# Reading a nanobody interface on a TlpA family reductase

A methionine at the very end of the chain marks one edge of this binding site, a largely helical patch of nonpolar side chains bordered by charged ones. The target is a TlpA family protein disulfide reductase from Alkalicoccus, possibly a single domain of it, and the binder is a nanobody. All structures and effects on binding described here come from computation, not experiment.

Target sequence: MSMPAFELYDIEEKRKYSSEEFQGKPLIITFWVSWCPDCNRDLEAKKVFYEAMDSDRLNMVMIHVPGRESEKGAGLKHYRDNNFPFLSLQDNGQKTYDAYQCMTLPTTVVVDKNGGVEAKFHDKASIQDMMPAVARVMM

Starting nanobody: EVKLVESGGGLVQPGGSLRLSCAASGSAFRYLPMGWYRQTPGKQRDLVADITPDGTTNYGDSVKGRFTISRDNTKNTVYLQMNSLKPEDTAVYYCYGFSFRLNIYWGQGTQVTVSS

Folding the sequences together gives this model.
């Protein structure tokens, strides 16, 4: 199963990113919004994971879902305030969120180096639950 | 640092059973996802099964319903129960562990041969 394609600006609107640019290495995508306590818990765990890992072997990216925000500009403020070490893209409303058939916030998608979806995790999954899928795409 | 030692391999007739064990040394076992890959000469390693620290399992398609992975965190050991063995299951079976820092720990491998 291939990852749905996207072309999205980063959350600060500095550059446009294509899903194809992430191919060649495994990828973890996190769909998020600013007000979500589960998103904050999940992203803090991922920040710790990211700071410990070799970034040359694995890409991590966030996708902010403004169509699920309650207040304009909240996502960008949250991103800046938390100094996340990984890139956030900005969805068009929730178009990409819907294309990935996300049912929760956060939703985590683990993608192999060829763009194949290895696993999708709902809001109750921990980083520990995700690690076997990460291991499989790293092999 | 984690060291992994497999045991339980051997020669078995088709339809038979074997139980592989993977003993881990080191302090981190309870926190590692663990699993099994197998390799036939000249081929890449194939996923057999893996298991999270809290017991969630995943299986390769060719072994579903025949193999069962389990773990005993008090003995720092992961098990692979292999039932209804076929000649196609003949391979070297490697235990692995995966760390938060993306380190993959491999055991030395144990040979399983399914033959008349």
């Amino acid at each position: 199963m291939s990852m749905p394609a996207f072309e999205l600006y980063d959350i600060e609107e500095k550059r446009k990113y294509s899903s194809e640019e992430f191919q060649g290495k495994p990828l973890i995508i996190t769909f998020w919004v600013s007000w979500c306590p589960d998103c904050n818990r999940d992203l803090e765990a991922k920040k710790v994971f990211y700071e410990a890992m070799d970034s040359d072997r694995l890409n991590m990216v966030m996708i902010h879902v403004p169509g699920r925000e309650s207040e304009k500009g909240a996502g960008l403020k949250h991103y800046r305030d938390n100094n996340f070490p990984f890139l956030s893209l900005q969805d068009n409303g929730q178009k990409t969120y819907d294309a990935y058939q996300c049912m929760t916030l956060p939703t985590t998608v683990v993608v192999d180096k060829n763009g194949g979806v290895e696993a999708k995790f709902h809001d109750k999954a921990s980083i520990q639950d995700m690690m076997p899928a990460v291991a499989r795409v790293m092999m | 640092e984690v060291k992994l030692v497999e045991s339980g391999g051997g020669l078995v007739q088709p339809g038979g059973s074997l139980r592989l064990s993977c003993a881990a040394s080191g302090s981190a076992f309870r926190y590692l996802p663990m699993g099994w890959y197998r390799q036939t000469p000249g081929k890449q390693r194939d996923l057999v099964a893996d298991i999270t620290p809290d017991g969630t399992t995943n299986y390769g398609d060719s072994v579903k319903g025949r193999f069962t992975i389990s773990r005993d965190n008090t003995k720092n050991t992961v098990y692979l129960q292999m039932n209804s063995l076929k000649p196609e299951d003949t391979a070297v079976y490697y235990c692995y562990g995966f760390s938060f820092r993306l380190n993959i720990y491999w055991g030395q491998g144990t040979q399983v041969t399914v033959s008349s």

Residues are numbered sequentially along each chain, not by an antibody scheme. Every mutation is in the nanobody and is made on the best design so far.

## 1. Phe98Val + Leu102Ile

What happens when two CDR3 residues become β-branched?

Result: The variant ranks worse than the starting design, which is kept. Phe98 originally lies against the target's Met131, Val134, Ala135 and Met138, while Leu102 nestles among its Phe49, Met53, Leu58 and Met138. The variant cannot be placed reliably, so its contacts are unknown. Shorter reach or altered branching may spoil the nonpolar fit.

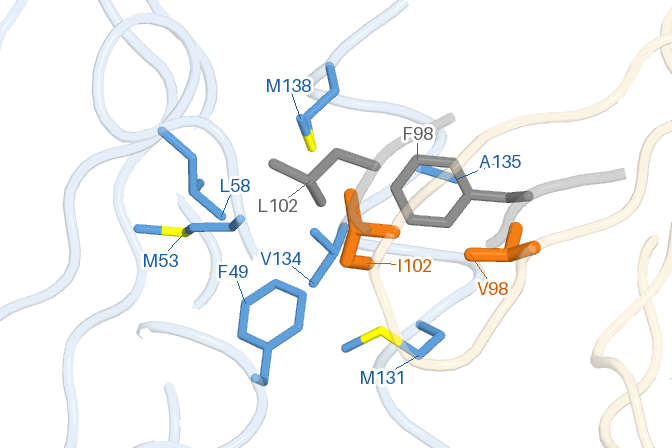
Phe98Val and Leu102Ile near target Phe49, Met131 and Met138, with old side chains gray, new ones orange and target residues blue. Throughout, dashed lines are the polar contacts of just the one model drawn; the discussion ignores those that don't recur across predictions.

## 2. Pro53Ile

How does isoleucine compare with proline in CDR2?

Result: Predicted affinity is much higher, and Ile53 is carried forward. Proline makes no lasting contact, whereas isoleucine rests against the target's Gln128. The added packing, perhaps helped by a freer backbone, seems to outweigh Phe98 losing touch with target Met131.

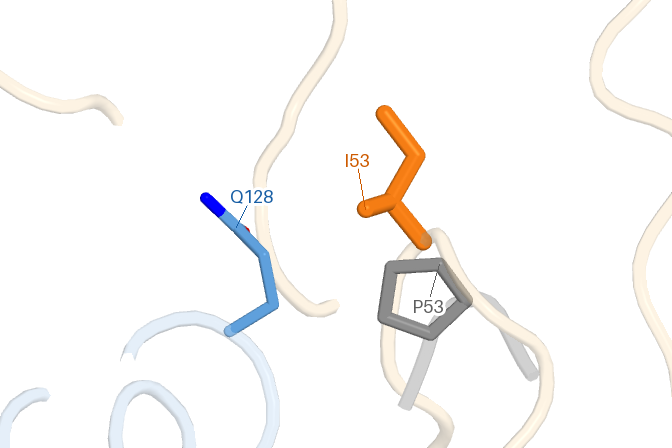
Pro53Ile beside target Gln128.

## 3. Tyr96Val

What does valine do at the base of CDR3?

Result: It scores below the best design so far, so Tyr96 stays. Tyrosine packs against the target's terminal Met139, which valine apparently cannot reach. The nanobody also shifts: its Thr52 and Ile53 leave target Pro132 and Gln128 for Asp129, and its Pro33 loses target Met131. The ring may help set the whole pose.

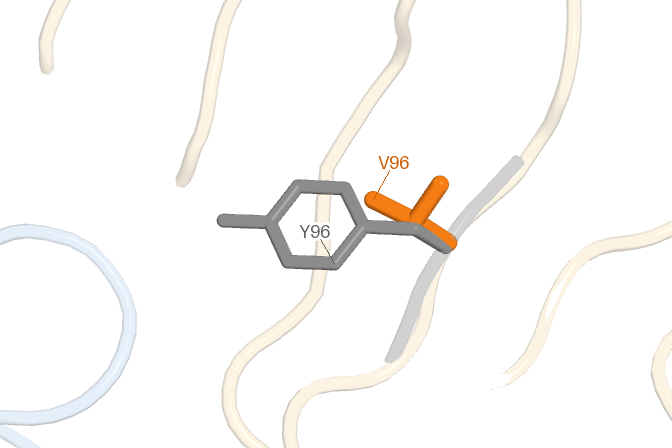
Tyr96Val, with the old binder laid onto the new pose and no target residue near enough to draw.

## 4. Pro33Phe + Leu102Phe

How do added aromatic rings in CDR1 and CDR3 fare?

Result: The pair is expected to hurt badly and is dropped. Pro33 normally sits against the target's Met131 and Pro132, and Leu102 fills the nonpolar pocket by its Phe49. No dependable pose emerges with the phenylalanines. Crowding is plausible, but either ring could be responsible.

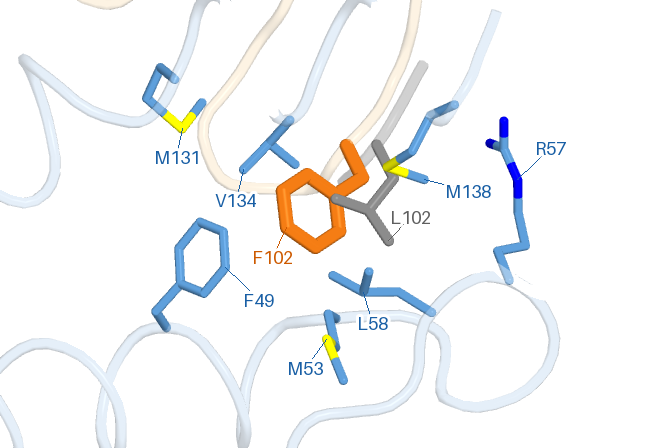
Leu102Phe among target residues including Phe49, Met53, Leu58 and Met138.

## 5. Leu32Met + Asp54Glu

What follows from longer side chains in CDR1 and CDR2?

Result: This variant ranks far worse and is set aside. Leu32 packs against target Met131, a contact that methionine does not hold. The nanobody's Asp54 only grazes target Ser126 and Gln128 in this model, while glutamate brings its negative charge near target Asp129. Lost packing and repulsion may both contribute, despite a new hydrogen bond from Arg101 to the backbone of target Ala52.

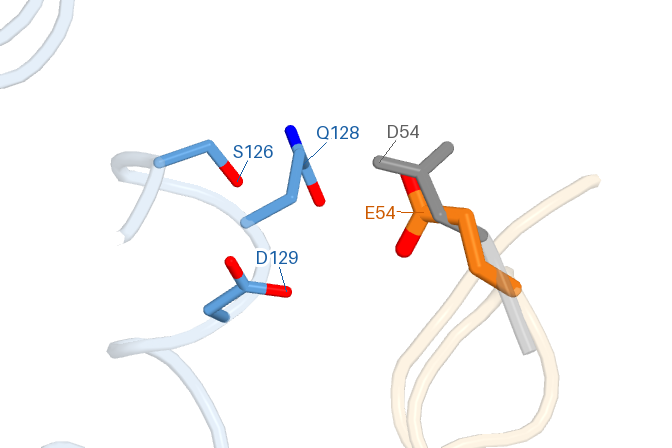
Asp54Glu near target Ser126, Gln128 and Asp129.

## 6. Ile104Asn

What is the effect of an amide late in CDR3?

Result: Predicted affinity is far lower, so Ile104 remains. Isoleucine covers the target's Ala135 and Met139, and with asparagine the complex has no trustworthy pose. An amide is costly to bury without hydrogen-bond partners, which probably makes it a poor match for this greasy surface.

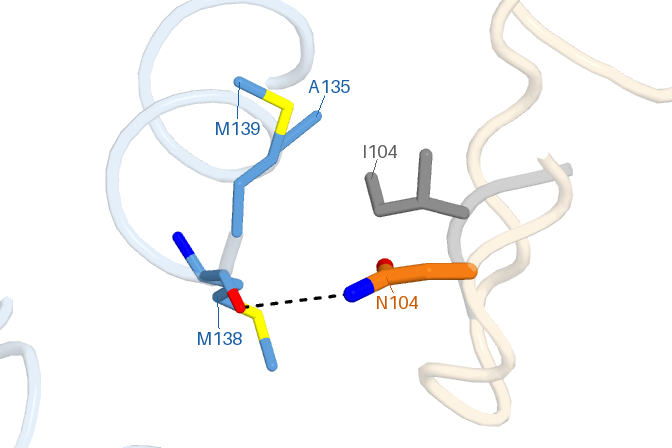
Ile104Asn beside target Ala135, Met138 and Met139.

## 7. Ile53Trp

How does tryptophan compare with isoleucine in CDR2?

Result: Tryptophan scores far below isoleucine, which is retained. The packing against target Gln128 disappears, although Phe98 regains target Met131. Proline gives the same pattern, suggesting that this position rewards a side chain shaped to meet Gln128, and that bulk alone is not enough.

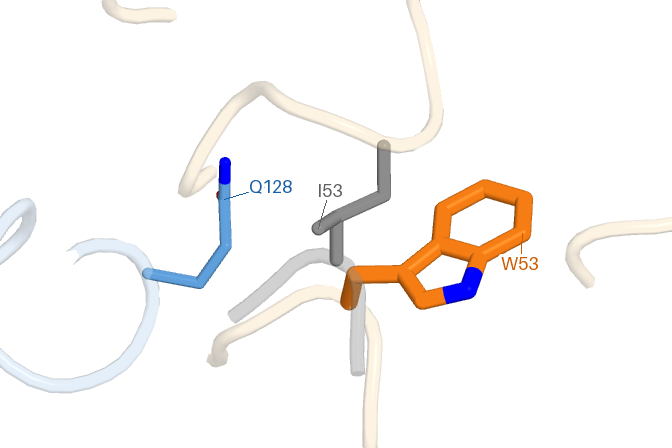
Ile53Trp beside target Gln128.

## 8. Thr52Ile + Leu102Ile

What do isoleucines in CDR2 and CDR3 do together?

Result: They are expected to hurt severely, and neither is kept. Thr52 ordinarily touches target Pro132, while Leu102 fills its pocket and makes a backbone hydrogen bond to target Arg57. The variant's placement is too uncertain to read. Every replacement of Leu102 so far scores lower, hinting that its shape matters, but each comes with a second mutation.

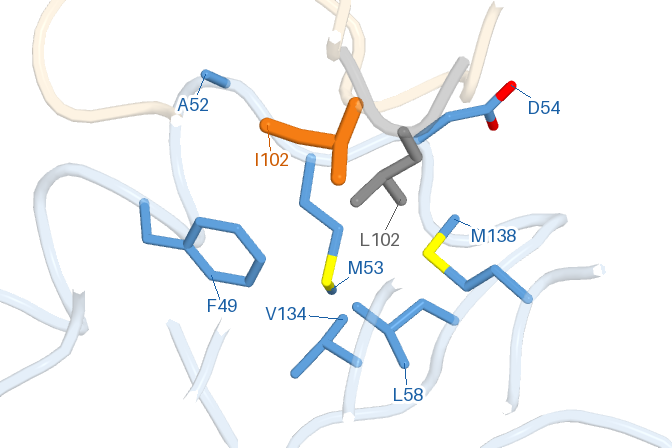
Leu102Ile among target residues including Phe49, Met53, Leu58 and Met138.

## 9. Leu32Glu + Phe100Glu

How does the interface respond to glutamates in CDR1 and CDR3?

Result: The design ranks much worse, and both mutations are discarded. Glu32 loses leucine's contact with target Met131, and Glu100 merely brushes target Ala52, where phenylalanine packs. Neither target residue can pair with a carboxylate, so the likely cost is nonpolar contact lost with nothing in return.

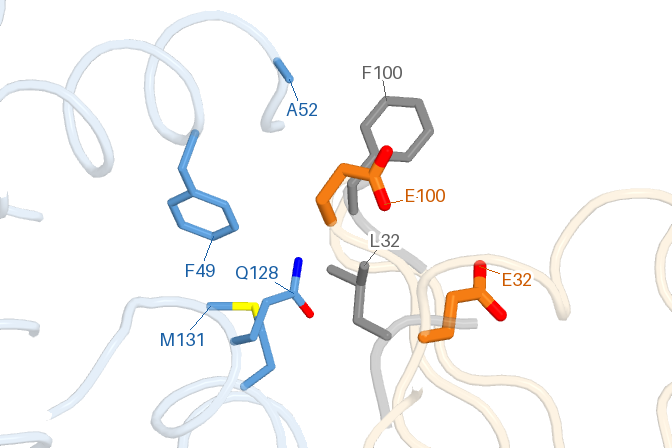
Leu32Glu and Phe100Glu with target Phe49, Ala52, Gln128 and Met131.

## 10. Phe100Leu + Asn103Asp

What comes of a leucine and an aspartate in CDR3?

Result: Predicted affinity is higher, and both mutations join Ile53 in the best design so far. Leu100 keeps the contact with target Ala52 and adds target Phe49. At position 103, a hydrogen bond to target Arg57 becomes a salt bridge. Both changes suit their neighbors, so the credit cannot be divided. The gain comes even though the nanobody's Asp50 loses its salt bridge to target Arg136.

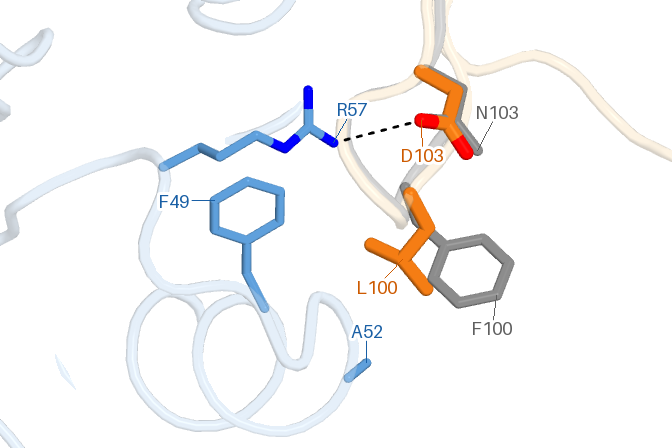
Phe100Leu and Asn103Asp with target Phe49, Ala52 and Arg57.

## 11. Thr56Ser + Asn58Thr

How do two small polar swaps in CDR2 play out?

Result: The variant scores below the best design so far and is not adopted. Ser56 preserves threonine's hydrogen bond to target Asp129, while Thr58 gives up asparagine's faint contact with target Pro132. The salt bridge from Asp50 to target Arg136 returns. These contacts do not readily explain the decline.

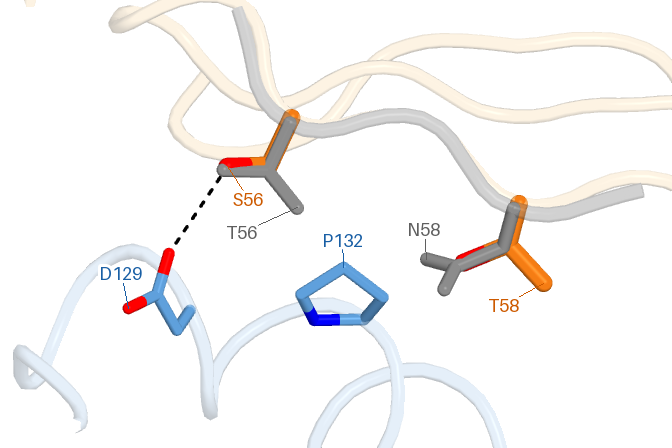
Thr56Ser and Asn58Thr near target Asp129 and Pro132.

## 12. Pro33Ala + Thr52Ala

What happens with alanines in both CDR1 and CDR2?

Result: Predicted affinity is much lower, so the pair is rejected. Both alanines retain the original contacts with target Met131 or Pro132, and the nanobody's Ala52 also meets target Asp129. Elsewhere, Leu32, Thr56 and Asp103 lose their respective target partners Met131, Asp129 and Arg57. Phe98 and Leu100 pick up Met131, and Asp50 regains target Arg136. The original side chains may position their neighbors.

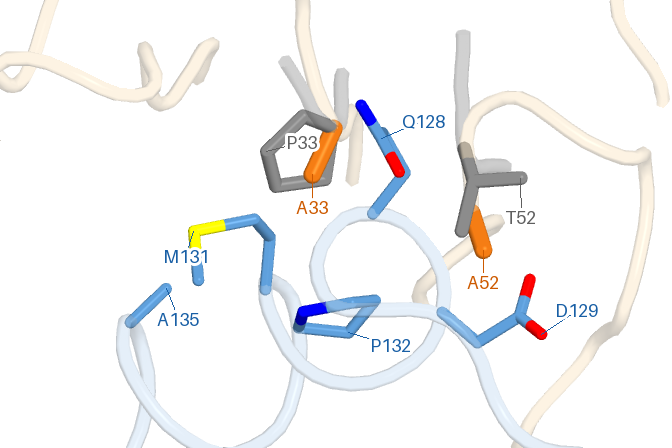
Pro33Ala and Thr52Ala near target Asp129, Met131 and Pro132.

## 13. Thr52Ala + Asp54Ser

How does CDR2 fare with an alanine and a serine?

Result: It ranks worse, leaving the best design so far unchanged. The nanobody's Asp54 now lies near the like charge of target Asp129, and serine replaces that repulsion with a hydrogen bond. Alanine at 52 still touches target Pro132, but Asp50 trades Pro132 for target Arg136. The seemingly favorable serine does not yield a net gain.

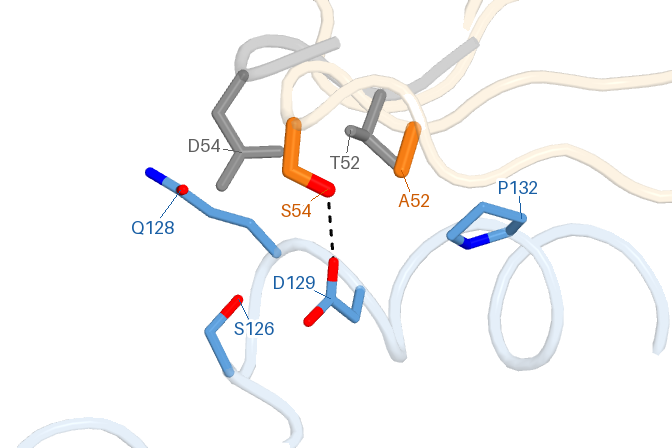
Thr52Ala and Asp54Ser near target Ser126, Gln128, Asp129 and Pro132.

## 14. Thr52Ala

What does this CDR2 alanine do alone?

Result: By itself it is expected to hurt greatly, and Thr52 stays. Contact with target Pro132 survives, yet Leu32, Asp50 and Ile53 slip off target Met131, Pro132 and Gln128, respectively. Leu100 gains Met131 and Asp50 regains target Arg136. Threonine probably braces the surrounding interface. The milder loss in variant 13 suggests that Ser54 partly compensates in that setting.

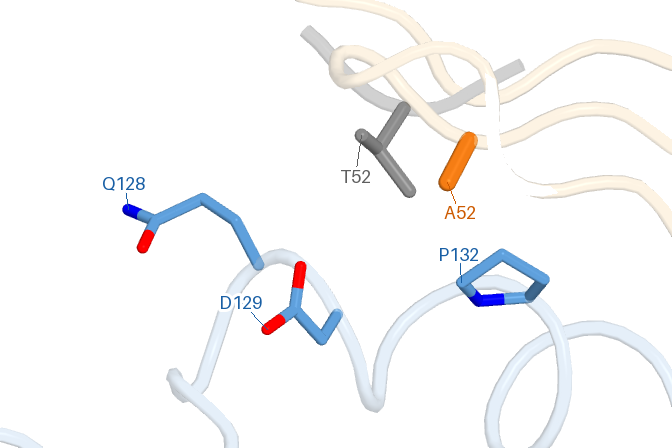
Thr52Ala near target Gln128, Asp129 and Pro132.

## 15. Pro33Ala + Asn58Thr

What does a CDR1 alanine do alongside a CDR2 threonine?

Result: The combination scores far below the best design so far and is dropped. Pro33 otherwise packs against target Met131 and Pro132, with Asn58 just skimming Pro132. No convincing pose is found for the variant. Losing proline's rigid ring may unsettle CDR1, though that mutation is never tested alone.

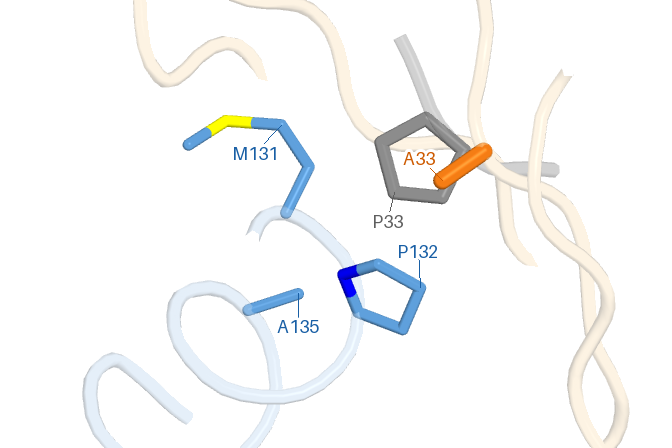
Pro33Ala near target Met131, Pro132 and Ala135.

## 16. Asp54Ser + Thr56Ser

What is the effect of paired serines in CDR2?

Result: Predicted affinity is far lower, and neither is kept. Ser54 hydrogen-bonds to target Asp129, but Ser56 hardly reaches it, so one bond replaces another. Leu32 also loses target Met131, while Leu100, Thr52 and Asp50 gain target Met131, Asp129 and Arg136, respectively. Relieving the repulsion seems insufficient to offset this rearrangement.

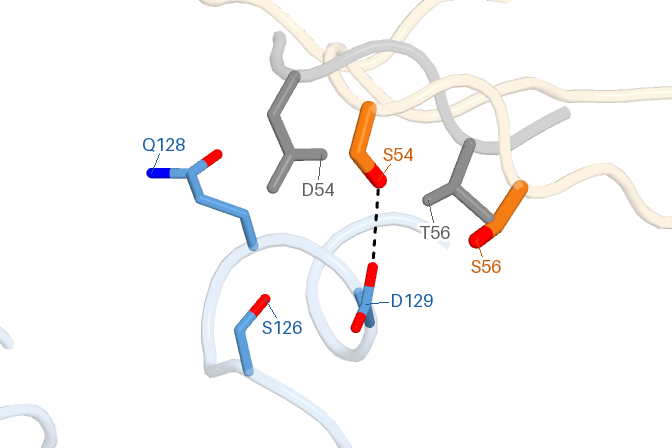
Asp54Ser and Thr56Ser near target Ser126, Gln128 and Asp129.

## What the target wants from a binder

The overall best is variant 10, carrying Pro53Ile + Phe100Leu + Asn103Asp. It ranks far better than the starting design, and its interface is predicted with confidence.

Final nanobody: EVKLVESGGGLVQPGGSLRLSCAASGSAFRYLPMGWYRQTPGKQRDLVADITIDGTTNYGDSVKGRFTISRDNTKNTVYLQMNSLKPEDTAVYYCYGFSLRLDIYWGQGTQVTVSS

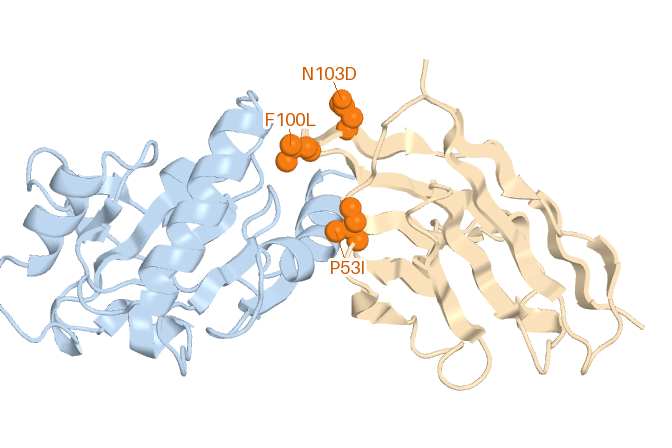
The final complex, with the target pale blue, the nanobody pale orange and side chains that differ from the start as orange spheres.

The predictions favor well-fitted nonpolar side chains over the target's methionine-rich surface. In CDR3, Phe98 covers target Val134, Ala135 and Met138, Leu100 meets target Phe49 and Ala52, and Leu102 fills the adjoining pocket. The nanobody's Tyr37, Tyr96, Ile104 and Trp106 gather around target Met139. Single mutations support the ring at 96 and the nonpolar residue at 104, while the evidence for 98, 100 and 102 comes from pairs.

Across the site, the models favor Leu32 and Pro33 against target Met131, Thr52 against target Pro132, and the medium-sized Ile53 against target Gln128. Polar groups fit where they have partners, as with Asp103 at target Arg57 and Thr56 at target Asp129.

The predictions argue against charges or amides on the nonpolar patch, tryptophan at 53, and trimming 52 or 96. They also caution against trusting one attractive contact: both the Asp50 salt bridge to target Arg136 and the Ser54 hydrogen bond to target Asp129 appear in variants that rank worse.